Q: The target is the antibiotic biosynthesis monooxygenase from Stackebrandtia albiflava.

Target sequence: MSVVTITRFHSDAASEELVARHTALVEATRAVNPGLASTWLGRASDDAWVGVWRWEDAAALDAARRNPPAEAPAVFGLATTTPTVEEVTITDLR

Starting nanobody: QVQLQESGGGLVQAGGSLRLSCAASGNISSLPLVGWYRQAPGKEREFVAAIWSAGGAFYADSVKGRFTISRDNAKNTVYLQMNSLKPEDTAVYYCASDGSDYWGQGTQVTVSS

Backbone model:
Amino acid sequence: MSVVTITRFHSDAASEELVARHTALVEATRAVNPGLASTWLGRASDDAWVGVWRWEDAAALDAARRNPPAEAPAVFGLATTTPTVEEVTITDLR
Amino acid sequence: QVQLQESGGGLVQAGGSLRLSCAASGNISSLPLVGWYRQAPGKEREFVAAIWSAGGAFYADSVKGRFTISRDNAKNTVYLQMNSLKPEDTAVYYCASDGSDYWGQGTQVTVSS
Repeated sequence: MSVVTITRFHSDAASEELVARHTALVEATRAVNPGLASTWLGRASDDAWVGVWRWEDAAALDAARRNPPAEAPAVFGLATTTPTVEEVTITDLR
Repeated sequence: QVQLQESGGGLVQAGGSLRLSCAASGNISSLPLVGWYRQAPGKEREFVAAIWSAGGAFYADSVKGRFTISRDNAKNTVYLQMNSLKPEDTAVYYCASDGSDYWGQGTQVTVSS
């Protein structure tokens, strides 16, 4: 079953910088993990951001978390709050 | 709600080693991500290292190769092994998990030249 990770955090970084680092992280993750299907990065309010990543299954998510790419610190280092991470198993996808 | 408590700080000479501990009040294996951050006087808090529950770890460039984060689920603890310490590593170190605002007291690390 597909899994979605929802990551919420605050950042004072310029939108362009955060988007660029997020893009680099996504590309690096996909290069070694074909199970990363879709990604979104959105702004929820003022300095609040939400990343939403859809994985083909839990095994793909687990593989990414066993071997994070070198681009991860550049994104996580822009967070001014401890990110929250939620995992959602998709039971209905249309 | 899992509470995290830092310990293991102290005074150490440059080139020395120190191991920090992040003890959880609940089941630490239920926390997807645990990380270490540090704050030196007059500076902003900065990311140091993090480890996923799946075991993968990642590090800030300033500490890569010198620090190792690890997880011991049996002891309900995450560790930060700090080797080849430099005066620039002097800071209060905090551990934090995803889904919480756990900025506790931290543990002071002081590296003398």

A: All structures and binding effects here are computed rather than measured, and reflect how a structure prediction model judges the interface.

Q: Numbering each chain sequentially, binder L33 rests against target F76, and binder F58 against target P68, A72, P73 and F76. What do L33->Q and F58->W do together?

A: They bring a large predicted loss, so the starting nanobody remains the parent sequence. The model cannot place the variant reliably. Glutamine may be too polar for this hydrophobic patch, or tryptophan too bulky, but their effects cannot be separated.

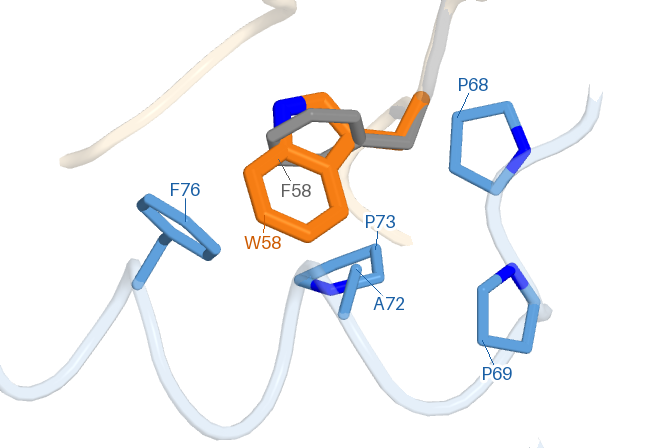
F58->W is overlaid on the parent pose near target P68, A72, P73 and F76, with the old side chain gray, the new one orange and target residues blue. Each close-up shows one of several predicted models, with close polar atoms joined by dashes; the text follows the consensus of the predictions, so the two can differ.

Q: Binder G56 makes a backbone-to-backbone hydrogen bond with target R65. What about G56->S?

A: By the model, this variant is far less likely to bind. No dependable pose emerges, perhaps because the loop needs glycine's small size or unusual backbone angles.

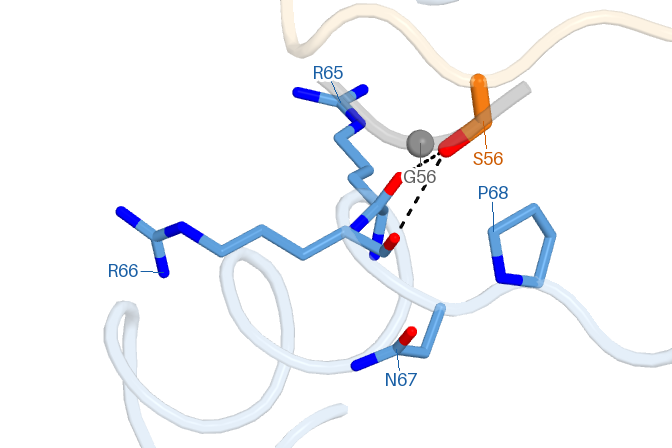
G56->S is shown with target R65, R66, N67 and P68.

Q: Binder G99, in CDR3, hydrogen-bonds to the backbone of target P83. How does G99->S fare?

A: The prediction is essentially unchanged, and the parent sequence stays. Serine has no stable target contact, while binder F47 picks up target F76. The P83 bond may be dispensable.

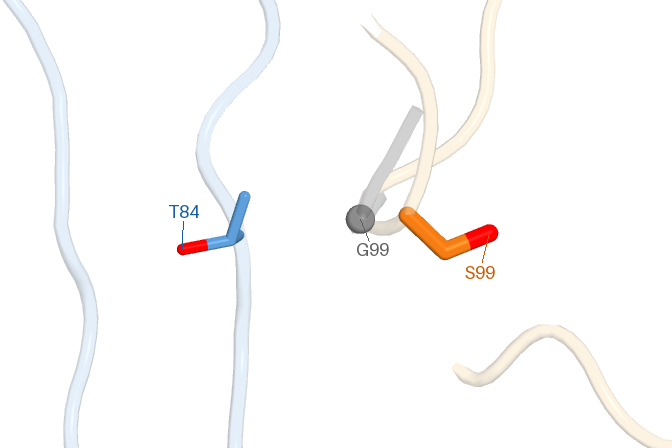
G99->S is shown with target T84.

Q: Binder A54, in CDR2, lies against target R65 and R66. What follows from A54->S?

A: A predicted loss follows. Serine only grazes target D62, R65 and R66. Alanine's methyl probably suits the hydrocarbon stems of the arginines better than a polar side chain does.

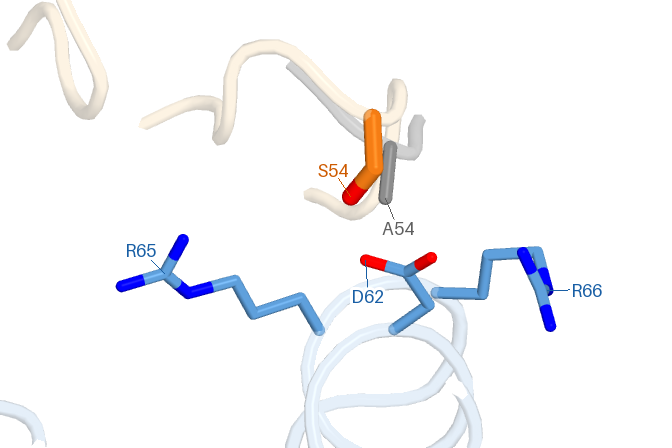
A54->S appears beside target D62, R65 and R66.

Q: And G56->D, replacing the glycine bonded to target R65 with an acid?

A: The predicted loss is large. Aspartate lies against target R65 and R66, but the backbone bond disappears. Binder A54 loses target R65 and binder D98 loses target T84 and V85, though binder G99 adds a backbone bond to target T82. Opposite charge apparently cannot replace the close backbone fit.

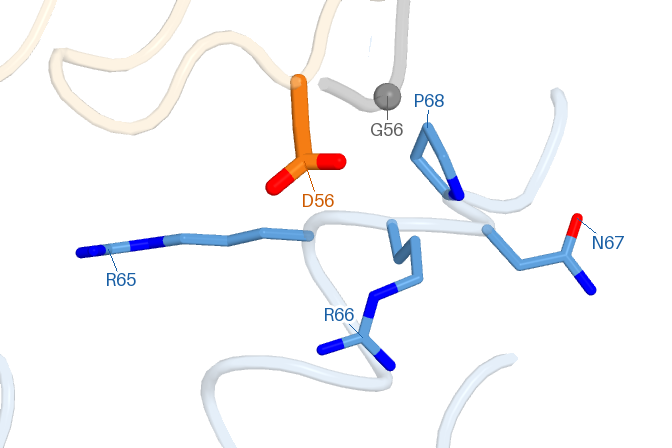
G56->D appears beside target R65, R66, N67 and P68.

Q: Binder W52, in CDR2, contacts target R65 and F76. What does W52->F do?

A: It makes binding less likely, by the model. Phenylalanine keeps target R65 but trades F76 for P68. The smaller ring may fill this space less well.

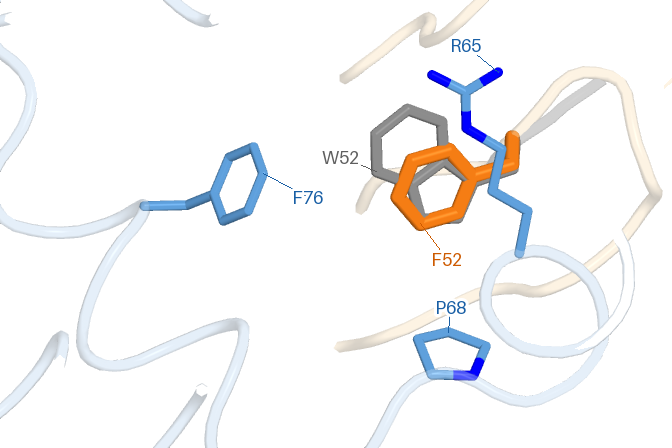
W52->F is drawn with target R65, P68 and F76.

Q: What about a hydrophobic substitution, G56->L, at the backbone link to target R65?

A: That is a large predicted loss, with no reliable placement on the target. Leucine plausibly crowds the spot where the two backbones meet.

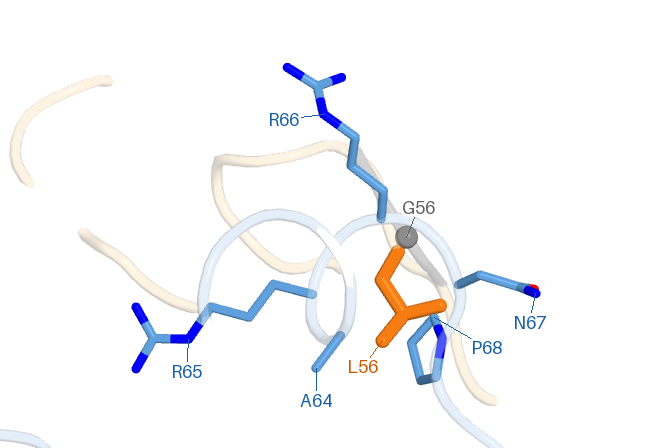
G56->L is overlaid on the parent pose near target A64 through P68.

Q: And G56->A, adding just a methyl at that link to target R65?

A: Binding again becomes far less likely, and the model finds no settled pose. Trouble with so small an addition suggests a need for glycine itself.

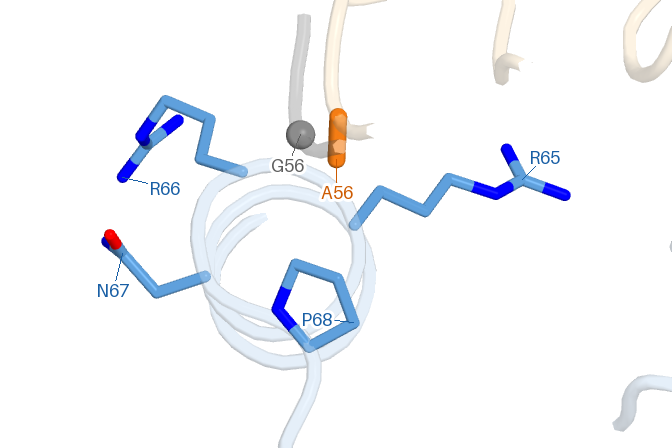
G56->A is drawn with target R65, R66, N67 and P68.

Q: What happens with G99->R, where the binder's backbone meets target P83?

A: There is no appreciable predicted change, and it is not kept. Arginine finds no lasting partner, which again suggests the interface can spare that hydrogen bond.

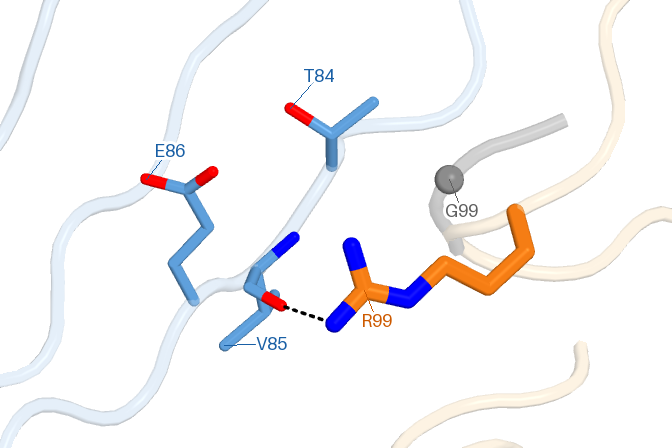
G99->R is shown with target T84, V85 and E86.

Q: Binder A54 touches target R65 and R66, and binder G56 bonds to that same R65. How do A54->V and G56->T fare together?

A: The pair gives a large predicted loss and no trustworthy pose. Removing the glycine could be enough to explain it, so valine's effect is unknown.

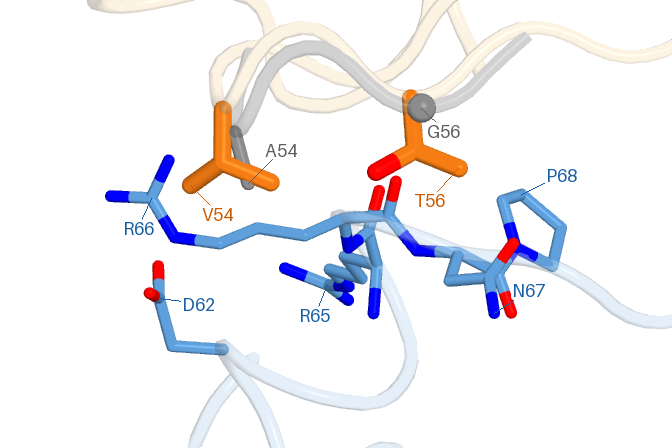
A54->V and G56->T are overlaid on the parent pose near target D62, R65, R66 and P68.

Q: Binder G55 only brushes target R65 and R66. What does G55->F do?

A: The model rates it far less likely to bind and cannot settle on a complex. The ring may crowd the target or distort the CDR2 turn, so a light contact need not mean a free position.

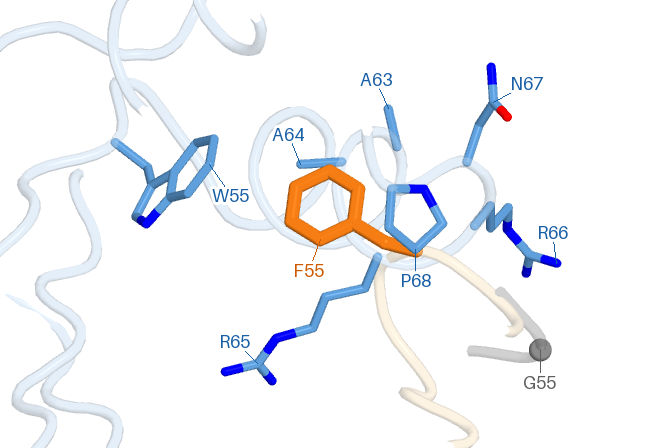
G55->F is overlaid on the parent pose near target W55 and A63 through P68.

Q: What about G99->H, at the backbone bond to target P83?

A: Predicted binding holds about level, so the parent sequence stays. Histidine makes no persistent contact, and binder D98 loses target V85. This edge of the interface seems forgiving.

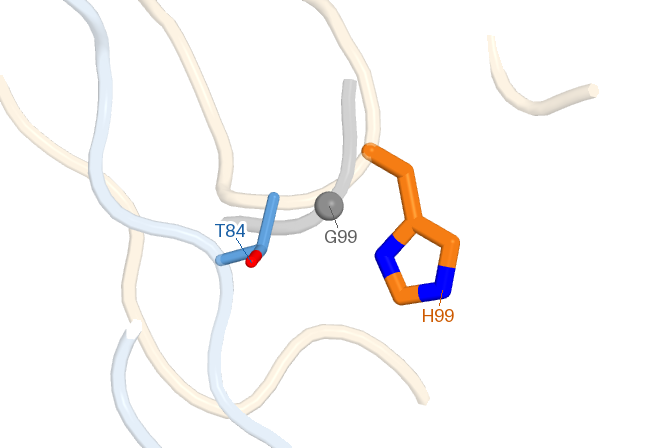
G99->H appears beside target T84.

Q: Binder W52 meets target R65 and F76, and binder A54 meets target R65 and R66. What if W52->F is paired with A54->G?

A: A large predicted loss results. Phenylalanine contacts target R65 and P68, glycine only skims target R65 and R66, and binder G99 loses its bond to target P83. The drop exceeds that of W52->F alone, suggesting that alanine's methyl helps with packing or steadies the loop.

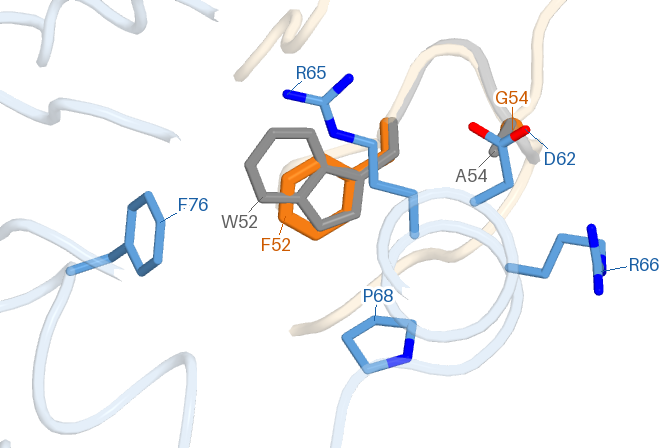
W52->F and A54->G appear with target D62, R65, R66, P68 and F76.

Q: Binder S97, in CDR3, lightly touches target T82 and P83. How does S97->K compare?

A: It is about as likely to bind, by the model, and is not adopted. Lysine merely grazes target T82, so its charge seems to find nothing useful.

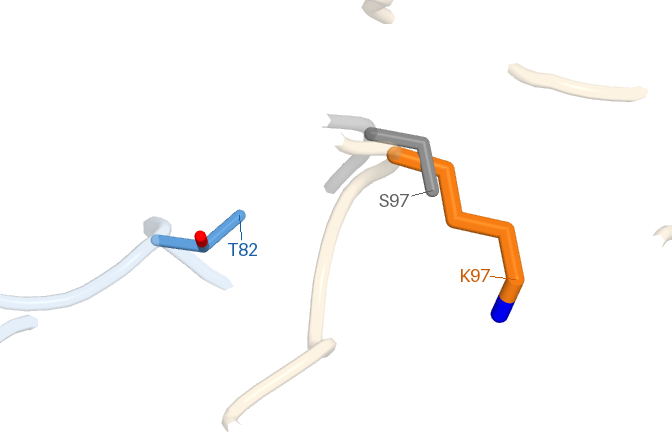
S97->K is drawn with target T82.

Q: What do A54->W and G56->D do, where the alanine rests on target R65 and R66 and the glycine bonds to R65?

A: They produce a large predicted loss, and the pose becomes uncertain. G56->D is already damaging alone, so tryptophan cannot be judged separately.

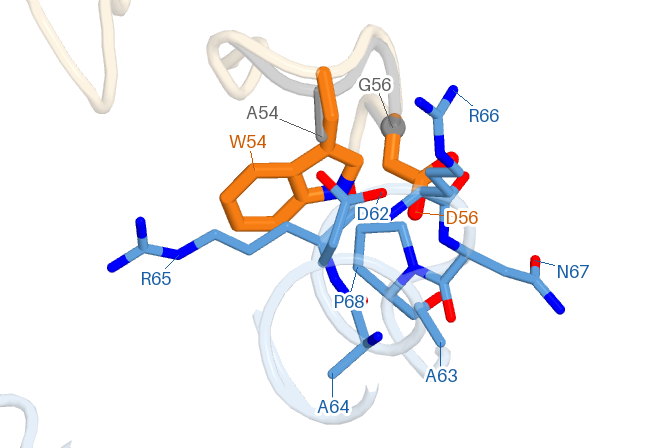
A54->W and G56->D are overlaid on the parent pose near target D62 through P68.

Q: Binder Y59, in CDR2, has only a glancing contact with target P73. What about Y59->E?

A: It is a predicted gain and joins the parent sequence. Glutamate still only brushes target P73, while binder F47 gains target F76. That contact also appears with G99->S without benefit, so the contacts do not fully explain the gain.

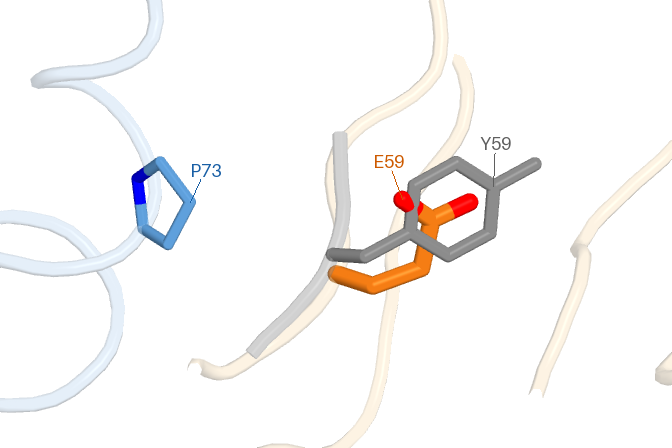
Y59->E is shown with target P73.

Q: In CDR1, binder I28 has no stable target contact and binder P32 rests on target V85. What do I28->L and P32->K do?

A: By the model, the variant is more likely to bind, and both are carried forward. Lysine keeps target V85 and reaches target E87, while leucine stays out of steady contact. Binder W52 loses target F76, and binder A96 loses target T82. Attraction between lysine and E87 is a plausible reason, though neither substitution is tested alone.

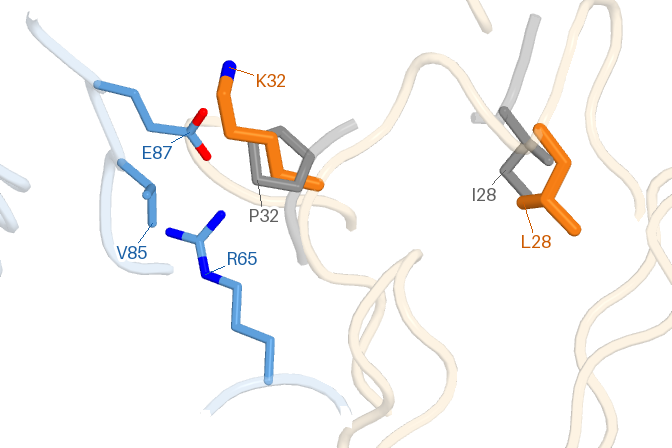
I28->L and P32->K are shown with target R65, V85 and E87.

Q: Binder G35, also in CDR1, makes no consistent contact with the target. How does G35->L fare?

A: This substitution yields a predicted gain and enters the parent sequence. Leucine lightly touches target F76, T82 and P83. Binder Y37 and W103 lose their packing against target T82, and binder S100 loses its hydrogen bond to it. Leucine may fill a gap beside the hydrophobic patch, but such faint contacts leave the reason uncertain.

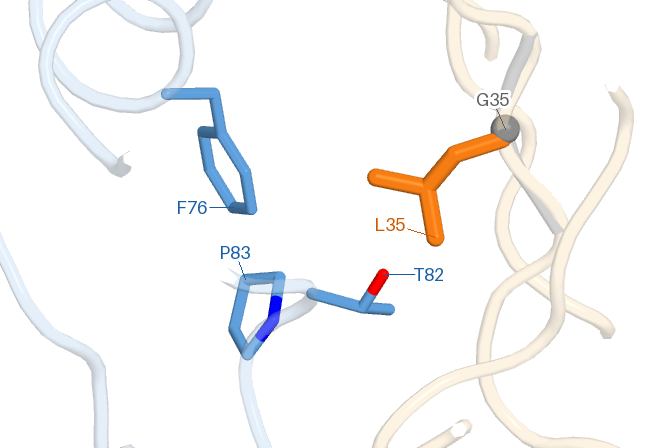
G35->L appears beside target F76, T82 and P83.

Q: On this parent sequence, what does G56->N do at the backbone bond to target R65?

A: It causes a large predicted loss and is dropped. The model finds no convincing pose. Asparagine can often adopt glycine-like backbone angles, so lack of room may be what all the substitutions here share.

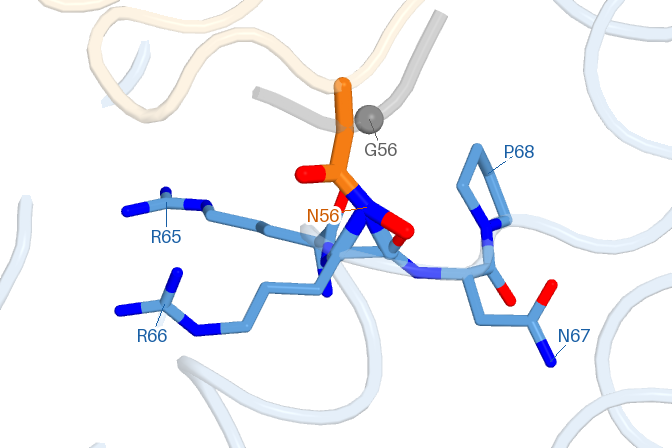
G56->N is drawn with target R65, R66, N67 and P68.

Q: Which design comes out best overall?

A: The one carrying I28->L, P32->K, G35->L and Y59->E. By the model, it is far more likely to bind than the starting nanobody, and its interface is predicted with confidence.

Its sequence: QVQLQESGGGLVQAGGSLRLSCAASGNLSSLKLVLWYRQAPGKEREFVAAIWSAGGAFEADSVKGRFTISRDNAKNTVYLQMNSLKPEDTAVYYCASDGSDYWGQGTQVTVSS

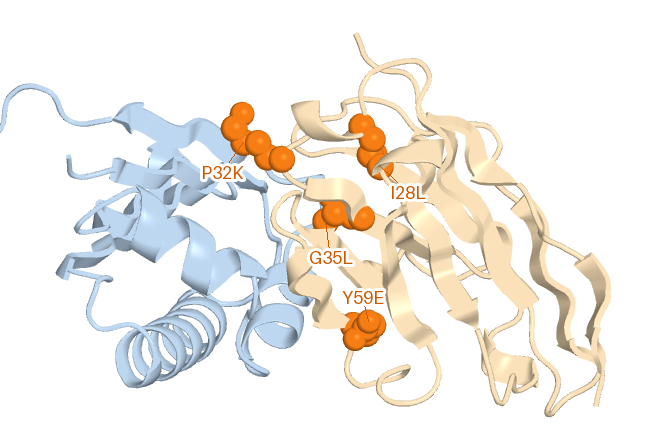
The whole final complex has the target in pale blue and the binder in pale orange, with side chains that differ from the start as orange spheres.

Q: What does this target want from a binder?

A: The predictions favor a compact CDR2 turn against target R65 and R66. That means glycine at binder position 56 for the backbone bond, glycine over a large ring at 55, alanine at 54, and tryptophan over phenylalanine at 52. Nearby, hydrophobic binder L33, F47 and F58 cover the patch formed by target P68, A72, P73, F76 and G77.

Around that core, they favor leucine at binder position 35, glutamate at 59, and lysine at 32 near target V85 and E87, the last seen only alongside leucine at 28. Binder D98 and G99 meet target V85 and P83, but the substitutions tried at 97 and 99 make little predicted difference.

Above all, the predictions argue against adding a side chain at binder position 56. They also disfavor bulk at 55, weaker packing at 52 and 54, and the pairing of glutamine at 33 with tryptophan at 58.